The surface this binder covers, on a DUF1934 domain-containing protein from Eubacteriales, is a stretch of strands and loops where acidic side chains and backbone groups surround a small nonpolar patch. The binder has 64 residues in three helices. All structures and binding effects described here are computed, and none has been measured.

Target sequence: METIVRKERTAEPPYSLHDAYLMELVPEGDSVRLRFQGGYLRVEDACQVDGDVRITGVDWKFCRAYVLEYQDVLCGNFGSFTGRKMSIPEFLERYPGGTVDVMDEMYGYNQAWLSGFLNYGSKCFEIQLEFSYGGDFCYLLRE

Starting binder: GKSKEERLRSKLEIQLEEAKGQSPEQQKKLRRRFDNFANFAERKGSSVAAIYREFAQKVKELYN

A model of the two together, with the target as the first chain:
Amino acid sequence: METIVRKERTAEPPYSLHDAYLMELVPEGDSVRLRFQGGYLRVEDACQVDGDVRITGVDWKFCRAYVLEYQDVLCGNFGSFTGRKMSIPEFLERYPGGTVDVMDEMYGYNQAWLSGFLNYGSKCFEIQLEFSYGGDFCYLLRE
Amino acid sequence: GKSKEERLRSKLEIQLEEAKGQSPEQQKKLRRRFDNFANFAERKGSSVAAIYREFAQKVKELYN
């Protein structure tokens, strides 16, 4: 049984996705379900809770993934990378089974941005996931 | 019923038990997660910070 908590667009999020393990993005028509291993953190008391996220009213044309495949990062801020910008459906085709360690989350009025590290095979890449949506960003809590 | 702290401990015990079958690399990642949750809990003034520190140490013992 899932308890649904809608994120208010202008309020601080009641849950934190920092250090959450995003295992799968599941398209469901004009919605997407974000599956988390071990859930995420309730901000009010810092307790870990089990749950997923659902974003509804997704505008797929404006949902993007940016994957940075670093080649040559020796020290500091130096190095090179091969970067790839793609739609989220395209991302799912190119990186099947990839998982994301979420490090940062940012929210606009109609946007959610998750950044972190994509684990794909034995490799680890920097990634940004951008979701544009007209519906809601919902926490799907399991009790 | 169980207290908030007891419910959290139960969840962390399950994660600790699962970690025993994982690689040292995965175990280090879990330990860092628990340390980060402890840091967040300290910033919030939450009593659960000590619980996360305890479990981070237990995870550390799996790969040391």
């Amino acid at each position: 049984m899932e308890t649904i908590v809608r994120k208010e667009r202008t309020a601080e999020p009641p849950y934190s996705l920092h250090d959450a393990y995003l295992m799968e993005l599941v398209p469901e028509g004009d919605s997407v379900r974000l599956r988390f291993q071990g859930g995420y953190l309730r901000v009010e008391d810092a307790c870990q809770v089990d749950g997923d996220v659902r974003i509804t009213g997704v505008d797929w044309k404006f949902c993007r993934a940016y994957v940075l495949e670093y080649q040559d990062v020796l020290c500091g801020n130096f190095g090179s990378f091969t970067g790839r910008k793609m739609s989220i459906p395209e991302f799912l085709e190119r990186y099947p089974g990839g998982t994301v360690d979420v490090m940062d989350e940012m929210y606009g009025y109609n946007q959610a941005w998750l950044s972190g590290f994509l684990n794909y095979g034995s490799k680890c890449f920097e990634i940004q996931l951008e979701f544009s949506y007209g519906g809601d960003f919902c926490y799907l809590l399991r009790e | 019923g169980k207290s908030k702290e007891e419910r959290l401990r139960s969840k962390l015990e399950i994660q600790l038990e699962e970690a025993k079958g994982q690689s040292p690399e995965q175990q280090k990642k879990l330990r860092r997660r628990f340390d980060n949750f402890a840091n967040f809990a300290e910033r919030k003034g939450s009593s659960v910070a000590a619980i996360y520190r305890e479990f981070a140490q237990k995870v550390k013992e799996l790969y040391n």

Every substitution is in the binder. Each mutant is made from and compared with the working design, the best so far, and its substitutions are kept only if it takes over that role.

What does L8Y/K29M do? Leu8, in helix 1, rests on target Gln48, and Lys29, in helix 2, forms a salt bridge with target Asp101.

Result: The mutant is predicted to bind much more weakly, with no reliable placement on the target. Tyrosine may crowd position 8, and methionine cannot pair with a carboxylate, but the two effects cannot be separated.

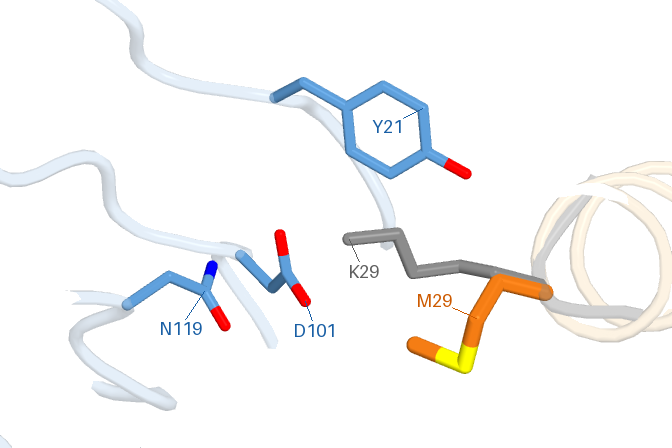
K29M with target Tyr21, Asp101 and Asn119; close-ups show old side chains in gray, new ones in orange and target residues in blue. In every panel, a dashed line is a polar contact in that particular model; the text follows the consensus of the predictions, so the two can differ.

How does Q15M/F37W compare? Gln15, in helix 1, hydrogen-bonds to target Gln48, while Phe37, in helix 2, lies against target Leu41 and Gln48.

Result: It is predicted to bind more tightly and becomes the working design. Trp37 keeps both partners, Met15 only grazes target Gly38, and binder Arg33 loses its hydrogen bond to that glycine's backbone. The larger ring may bury more surface, though neither substitution is tested alone.

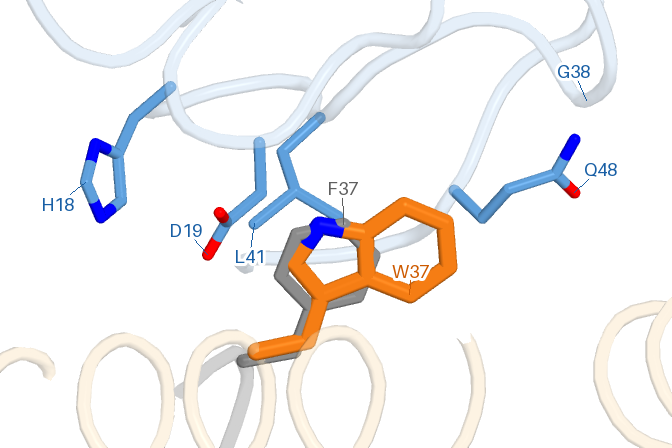
F37W with target Gly38, Leu41 and Gln48.

What follows from K11Y/N36A/K44V? Lys11, in helix 1, now leans on target Gln48. In helix 2, Asn36 hydrogen-bonds to target Asp19 and Lys44 lies against target Val43.

Result: Predicted binding is far worse, and no convincing complex forms. Removing two positive charges and a hydrogen-bonding amide probably suits this acidic surface poorly.

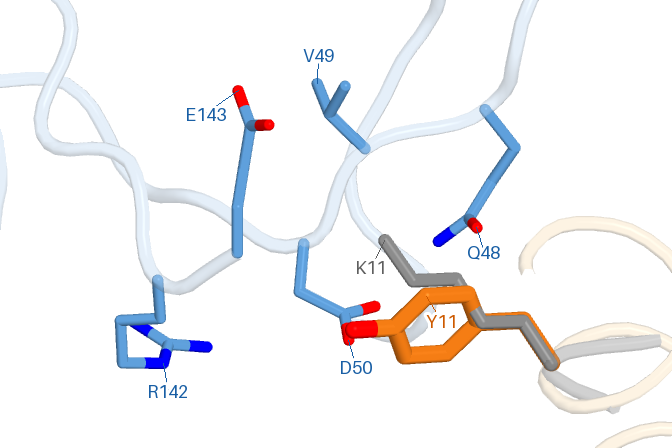
K11Y with target Gln48, Val49 and Asp50.

What about K11Q/K29V? Lys11 touches target Gln48, and Lys29 has both its salt bridge to target Asp101 and a backbone hydrogen bond with target Tyr21.

Result: The mutant is predicted to bind about as well, so the working design stays. Gln11 still rests on target Gln48, but Val29 scarcely reaches Asp101. Binder Met15 settles on target Gly38 and binder Glu18 bonds to target Gln37, while binder Arg33 loses its bond to the target's Gly39 backbone. The salt bridge thus seems dispensable here, perhaps because new contacts compensate.

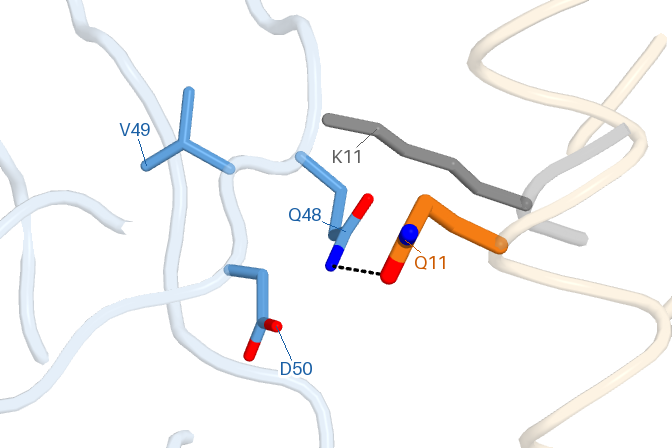
K11Q with target Gln48, Val49 and Asp50.

How does F40M/A41I fare in helix 2? Phe40 covers target Leu41, Val43 and Ala46, the nonpolar patch, and binder Ala41 just brushes that same Ala46.

Result: Much weaker binding is predicted, without a dependable bound arrangement. Flexible methionine may cover the patch less well than a flat ring, or branched isoleucine may not fit beside it.

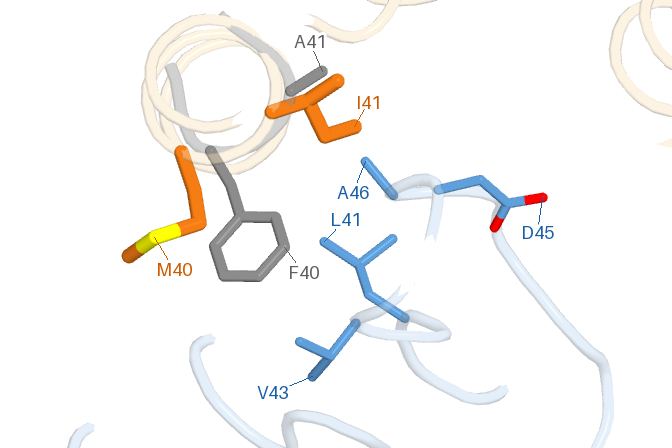
F40M/A41I with target Leu41, Val43 and Ala46.

What happens with K4R/L8F in helix 1? Lys4 forms a salt bridge with target Asp45 and touches target Cys47, while Leu8 makes only glancing contact with target Gln48.

Result: This one is predicted to bind worse. Arg4 keeps the salt bridge but comes close to target Arg42, and Phe8 rests on target Cys47. Repulsion between the arginines could outweigh the added packing, although the ring itself may contribute to the loss.

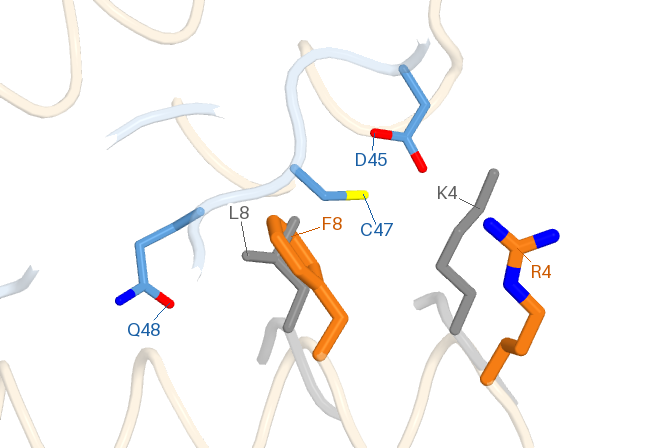
K4R/L8F with target Asp45, Cys47 and Gln48.

What is the effect of K29R/R33W/F40K, all in helix 2? Lys29 pairs with target Asp101, Arg33 hydrogen-bonds to the backbone of target Asp19, Gln37 and Gly39, and Phe40 covers the nonpolar patch.

Result: The mutant is predicted to bind far more weakly and finds no clear position. Tryptophan cannot reproduce arginine's fan of hydrogen bonds, and Lys40 would put a charge on the nonpolar patch. Both seem likelier causes than the conservative K29R.

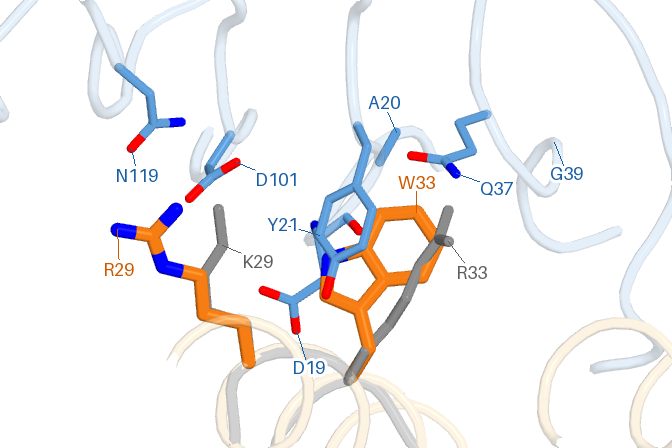
R33W and K29R with target Asp19, Gln37, Gly39 and Asp101.

How does K11I/K29Q turn out? Lys11 lies along target Gln48, and Lys29 contacts target Tyr21 and Asp101.

Result: It is predicted to bind much worse, with its docking uncertain. Since K11Q/K29V removes the same charges without harm, charge loss alone is an unlikely explanation. Branched, nonpolar isoleucine may fit poorly at position 11, but Gln29 could also be responsible.

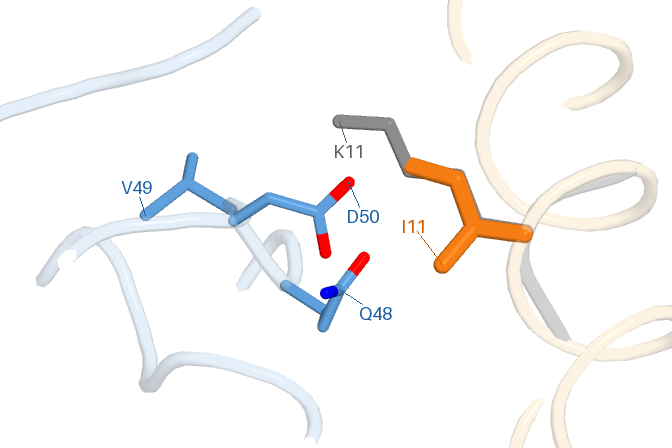
K11I with target Gln48, Val49 and Asp50.

What does K11R/Q22M/F40Y bring? Lys11 rests on target Gln48, Gln22 in the loop after helix 1 grazes target Gln37, and Phe40 spans target Leu41, Val43 and Ala46.

Result: Tighter binding is predicted, and this becomes the working design. Arg11 hydrogen-bonds to both the backbone and side chain of target Gln48 and lies against target Asp50. Met22 remains peripheral, and Tyr40 keeps target Leu41 and Ala46. Binder Lys44 gains a bond to the backbone of target Val43, while binder Leu8 and Met15 settle on target Cys47 and Gly38, respectively. Arginine's multiple donors offer a plausible explanation, but the gain belongs to the three substitutions together.

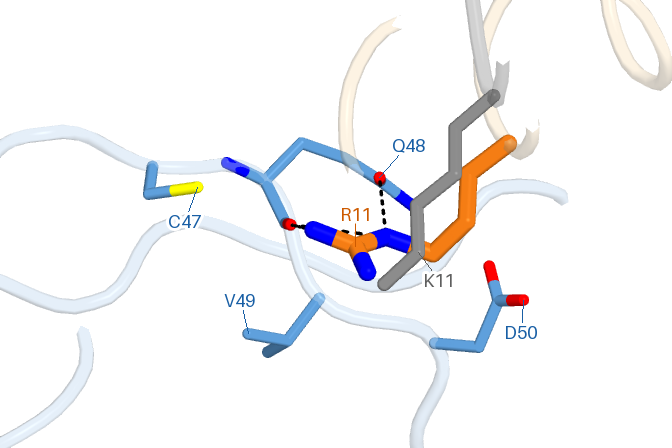
K11R with target Cys47, Gln48 and Asp50.

What comes of R33Q/K44E? Arg33 bonds to the backbone of target Asp19, Gln37 and Gly39, and Lys44 to that of target Val43.

Result: The prediction is for much weaker binding, with no trustworthy complex. Glutamine has less reach and fewer donors than arginine. Glutamate cannot donate to a backbone carbonyl and may be repelled by target Glu44 and Asp45.

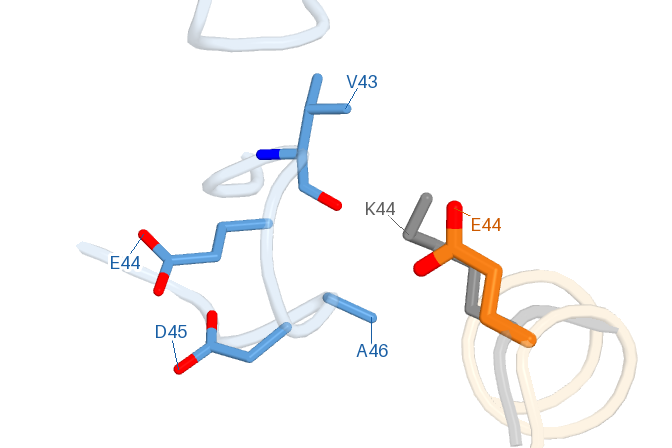
K44E with target Val43, Glu44 and Asp45.

How does R11H/W37K/S46Q behave? Arg11 bonds to target Gln48, and Trp37 lies on target Leu41 and Gln48. Ser46, in the loop after helix 2, bonds to the backbone of target Asp45.

Result: This mutant is predicted to bind far worse and has no settled placement. Histidine may fall short of its partner, lysine lacks tryptophan's broad face, and glutamine may be too long for serine's close bond.

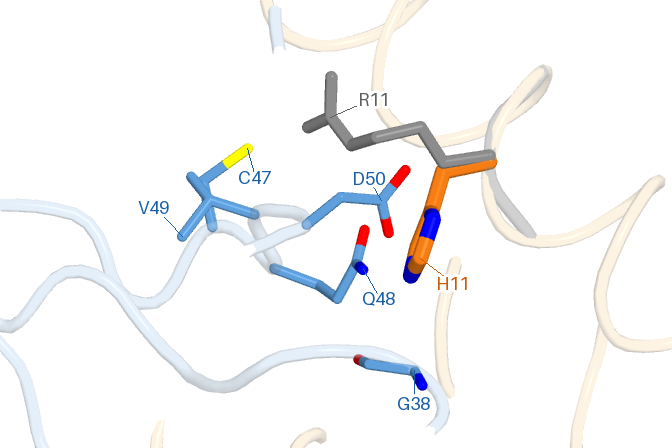
R11H with target Cys47, Gln48 and Asp50.

And K4R/R11E/K44E? Lys4 pairs with target Asp45, Arg11 contacts target Gln48 and Asp50, and Lys44 holds target Val43.

Result: Binding is predicted to be much weaker, and the complex is poorly defined. Two charge reversals would place carboxylates near the target's own acidic residues, so repulsion is a likely cause.

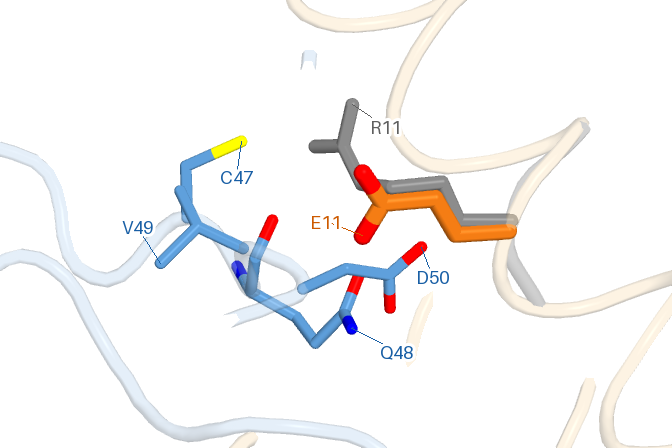
R11E with target Gln48, Val49 and Asp50.

What does M15L/R33E/N36D change? Met15 rests on target Gly38, Arg33 makes its three backbone bonds, and Asn36 hydrogen-bonds to target Asp19.

Result: The mutant is predicted to bind far more weakly, with no credible docking. Two acids would now face target Asp19, probably trading hydrogen bonds for repulsion. The part played by Leu15 is unknown.

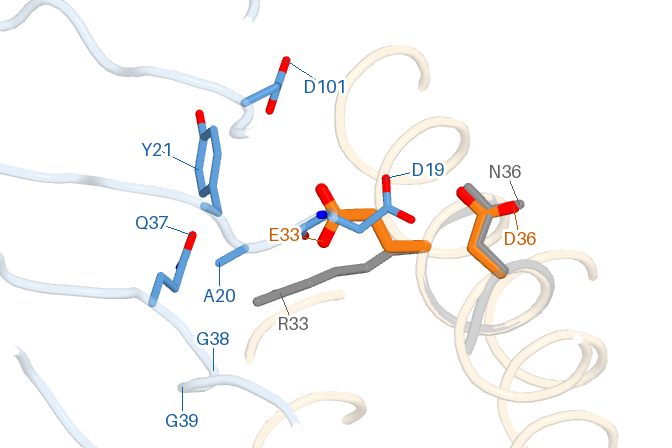
R33E/N36D with target Asp19, Gln37 and Gly39.

Where does Y40Q/A41G lead? Tyr40 covers target Leu41 and Ala46, and binder Ala41 lightly touches the latter.

Result: Much worse binding is predicted, and the binder's position is uncertain. Polar glutamine would cover the patch poorly, while glycine may loosen helix 2. Every mutant lacking an aromatic ring at position 40 has fared badly, though always with other substitutions.

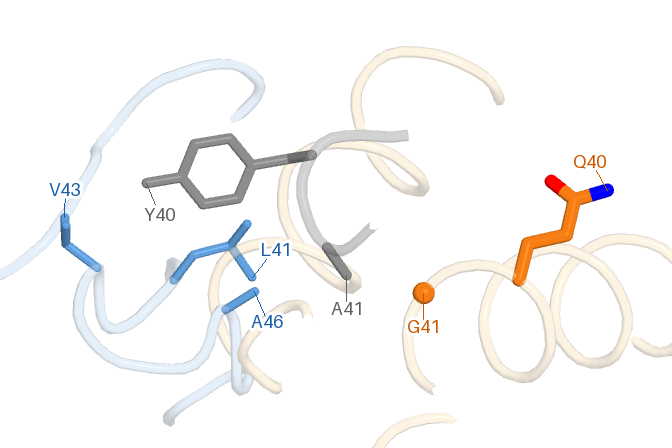
Y40Q/A41G with target Leu41, Val43 and Ala46.

What happens with M22S/R33K? Met22 only skims target Gln37, while Arg33 bonds to the backbone of target Asp19, Gln37 and Gly39.

Result: It is predicted to bind more weakly. Ser22 has no lasting contact, and Lys33 keeps only target Asp19 of the three partners. Positive charge alone seems insufficient, probably because arginine's forked head can bridge groups that lysine's single amine cannot.

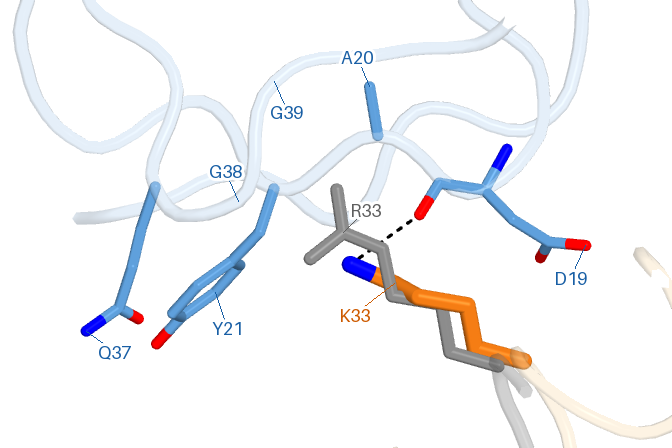
R33K with target Asp19, Gln37 and Gly39.

How does R11K/W37K/V48L compare? Arg11 and Trp37 both contact target Gln48, with Trp37 also on target Leu41. Binder Val48, in helix 3, sits against target Ala46.

Result: The mutant is predicted to bind much worse, and no reliable complex emerges. Earlier working designs accommodate Lys11, so suspicion falls more on the lost ring at position 37 or the bulkier Leu48.

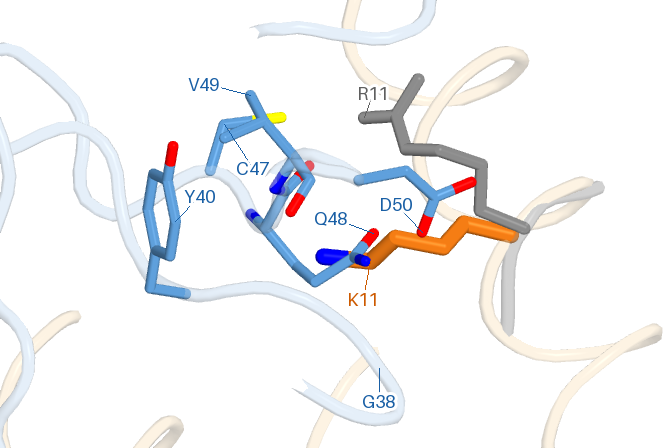
R11K with target Cys47, Gln48 and Asp50.

What is the effect of L12F/R33K? Leu12, in helix 1, has no consistent target contact, and Arg33 bridges the backbone at three target residues.

Result: Far weaker binding is predicted, with no well-defined placement. M22S/R33K loses less, so Phe12 probably adds to the harm. Interface contacts do not explain this, though the ring might disturb the binder's own helix packing.

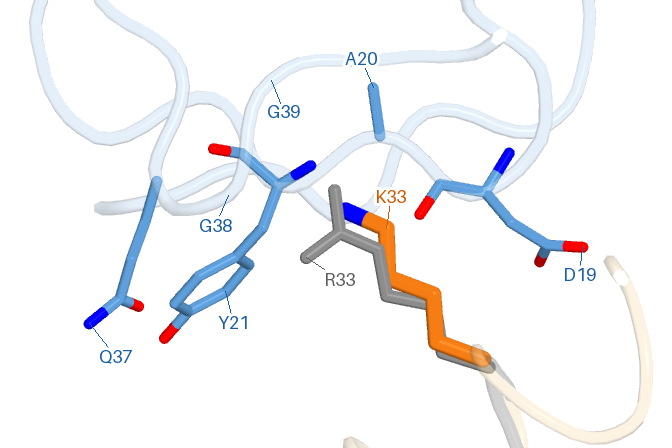
R33K with target Asp19, Gln37, Gly38 and Gly39.

The best design overall carries K11R/Q15M/Q22M/F37W/F40Y. It is predicted to bind much more tightly than the starting binder, with a confidently modelled interface.

Final binder: GKSKEERLRSRLEIMLEEAKGMSPEQQKKLRRRFDNWANYAERKGSSVAAIYREFAQKVKELYN

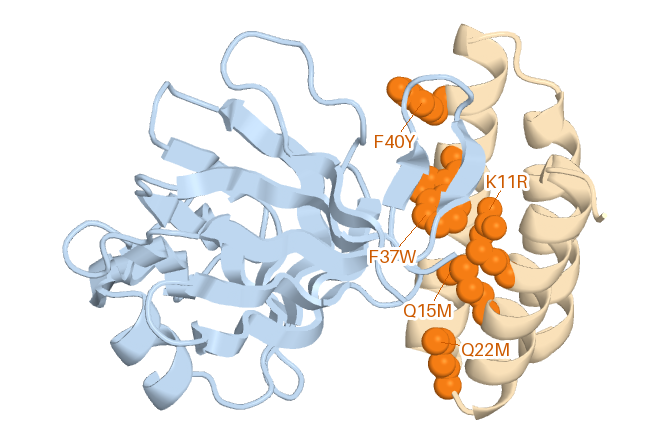
The final complex, with the target in pale blue, the binder in pale orange and side chains that differ from the start as orange spheres.

For this target, the predictions favor an aromatic center with hydrogen-bond donors around it, although individual roles are inferred from combined substitutions. Binder Trp37 and Tyr40 cover target Leu41, Ala46 and Gln48, supported by Val48 and by Tyr52, which bonds to the target backbone. Arginine is favored at position 33, to bridge the backbone of target Asp19, Gln37 and Gly39, and at position 11, to hold target Gln48. At the rim, binder Lys4, Asn36, Lys44 and Ser46 supply polar contacts to target Asp19, Val43 and Asp45, while Leu8 and Met15 add nonpolar packing. Binder Lys29 pairs with target Asp101 but appears replaceable in at least one setting.

The predictions disfavor acids at binder positions 11, 33, 36 and 44, loss of the rings at 37 and 40, and any tested replacement of Arg33. They also suggest caution with bulky rings at 8 and 12, and with arginine at 4, near the target's Arg42.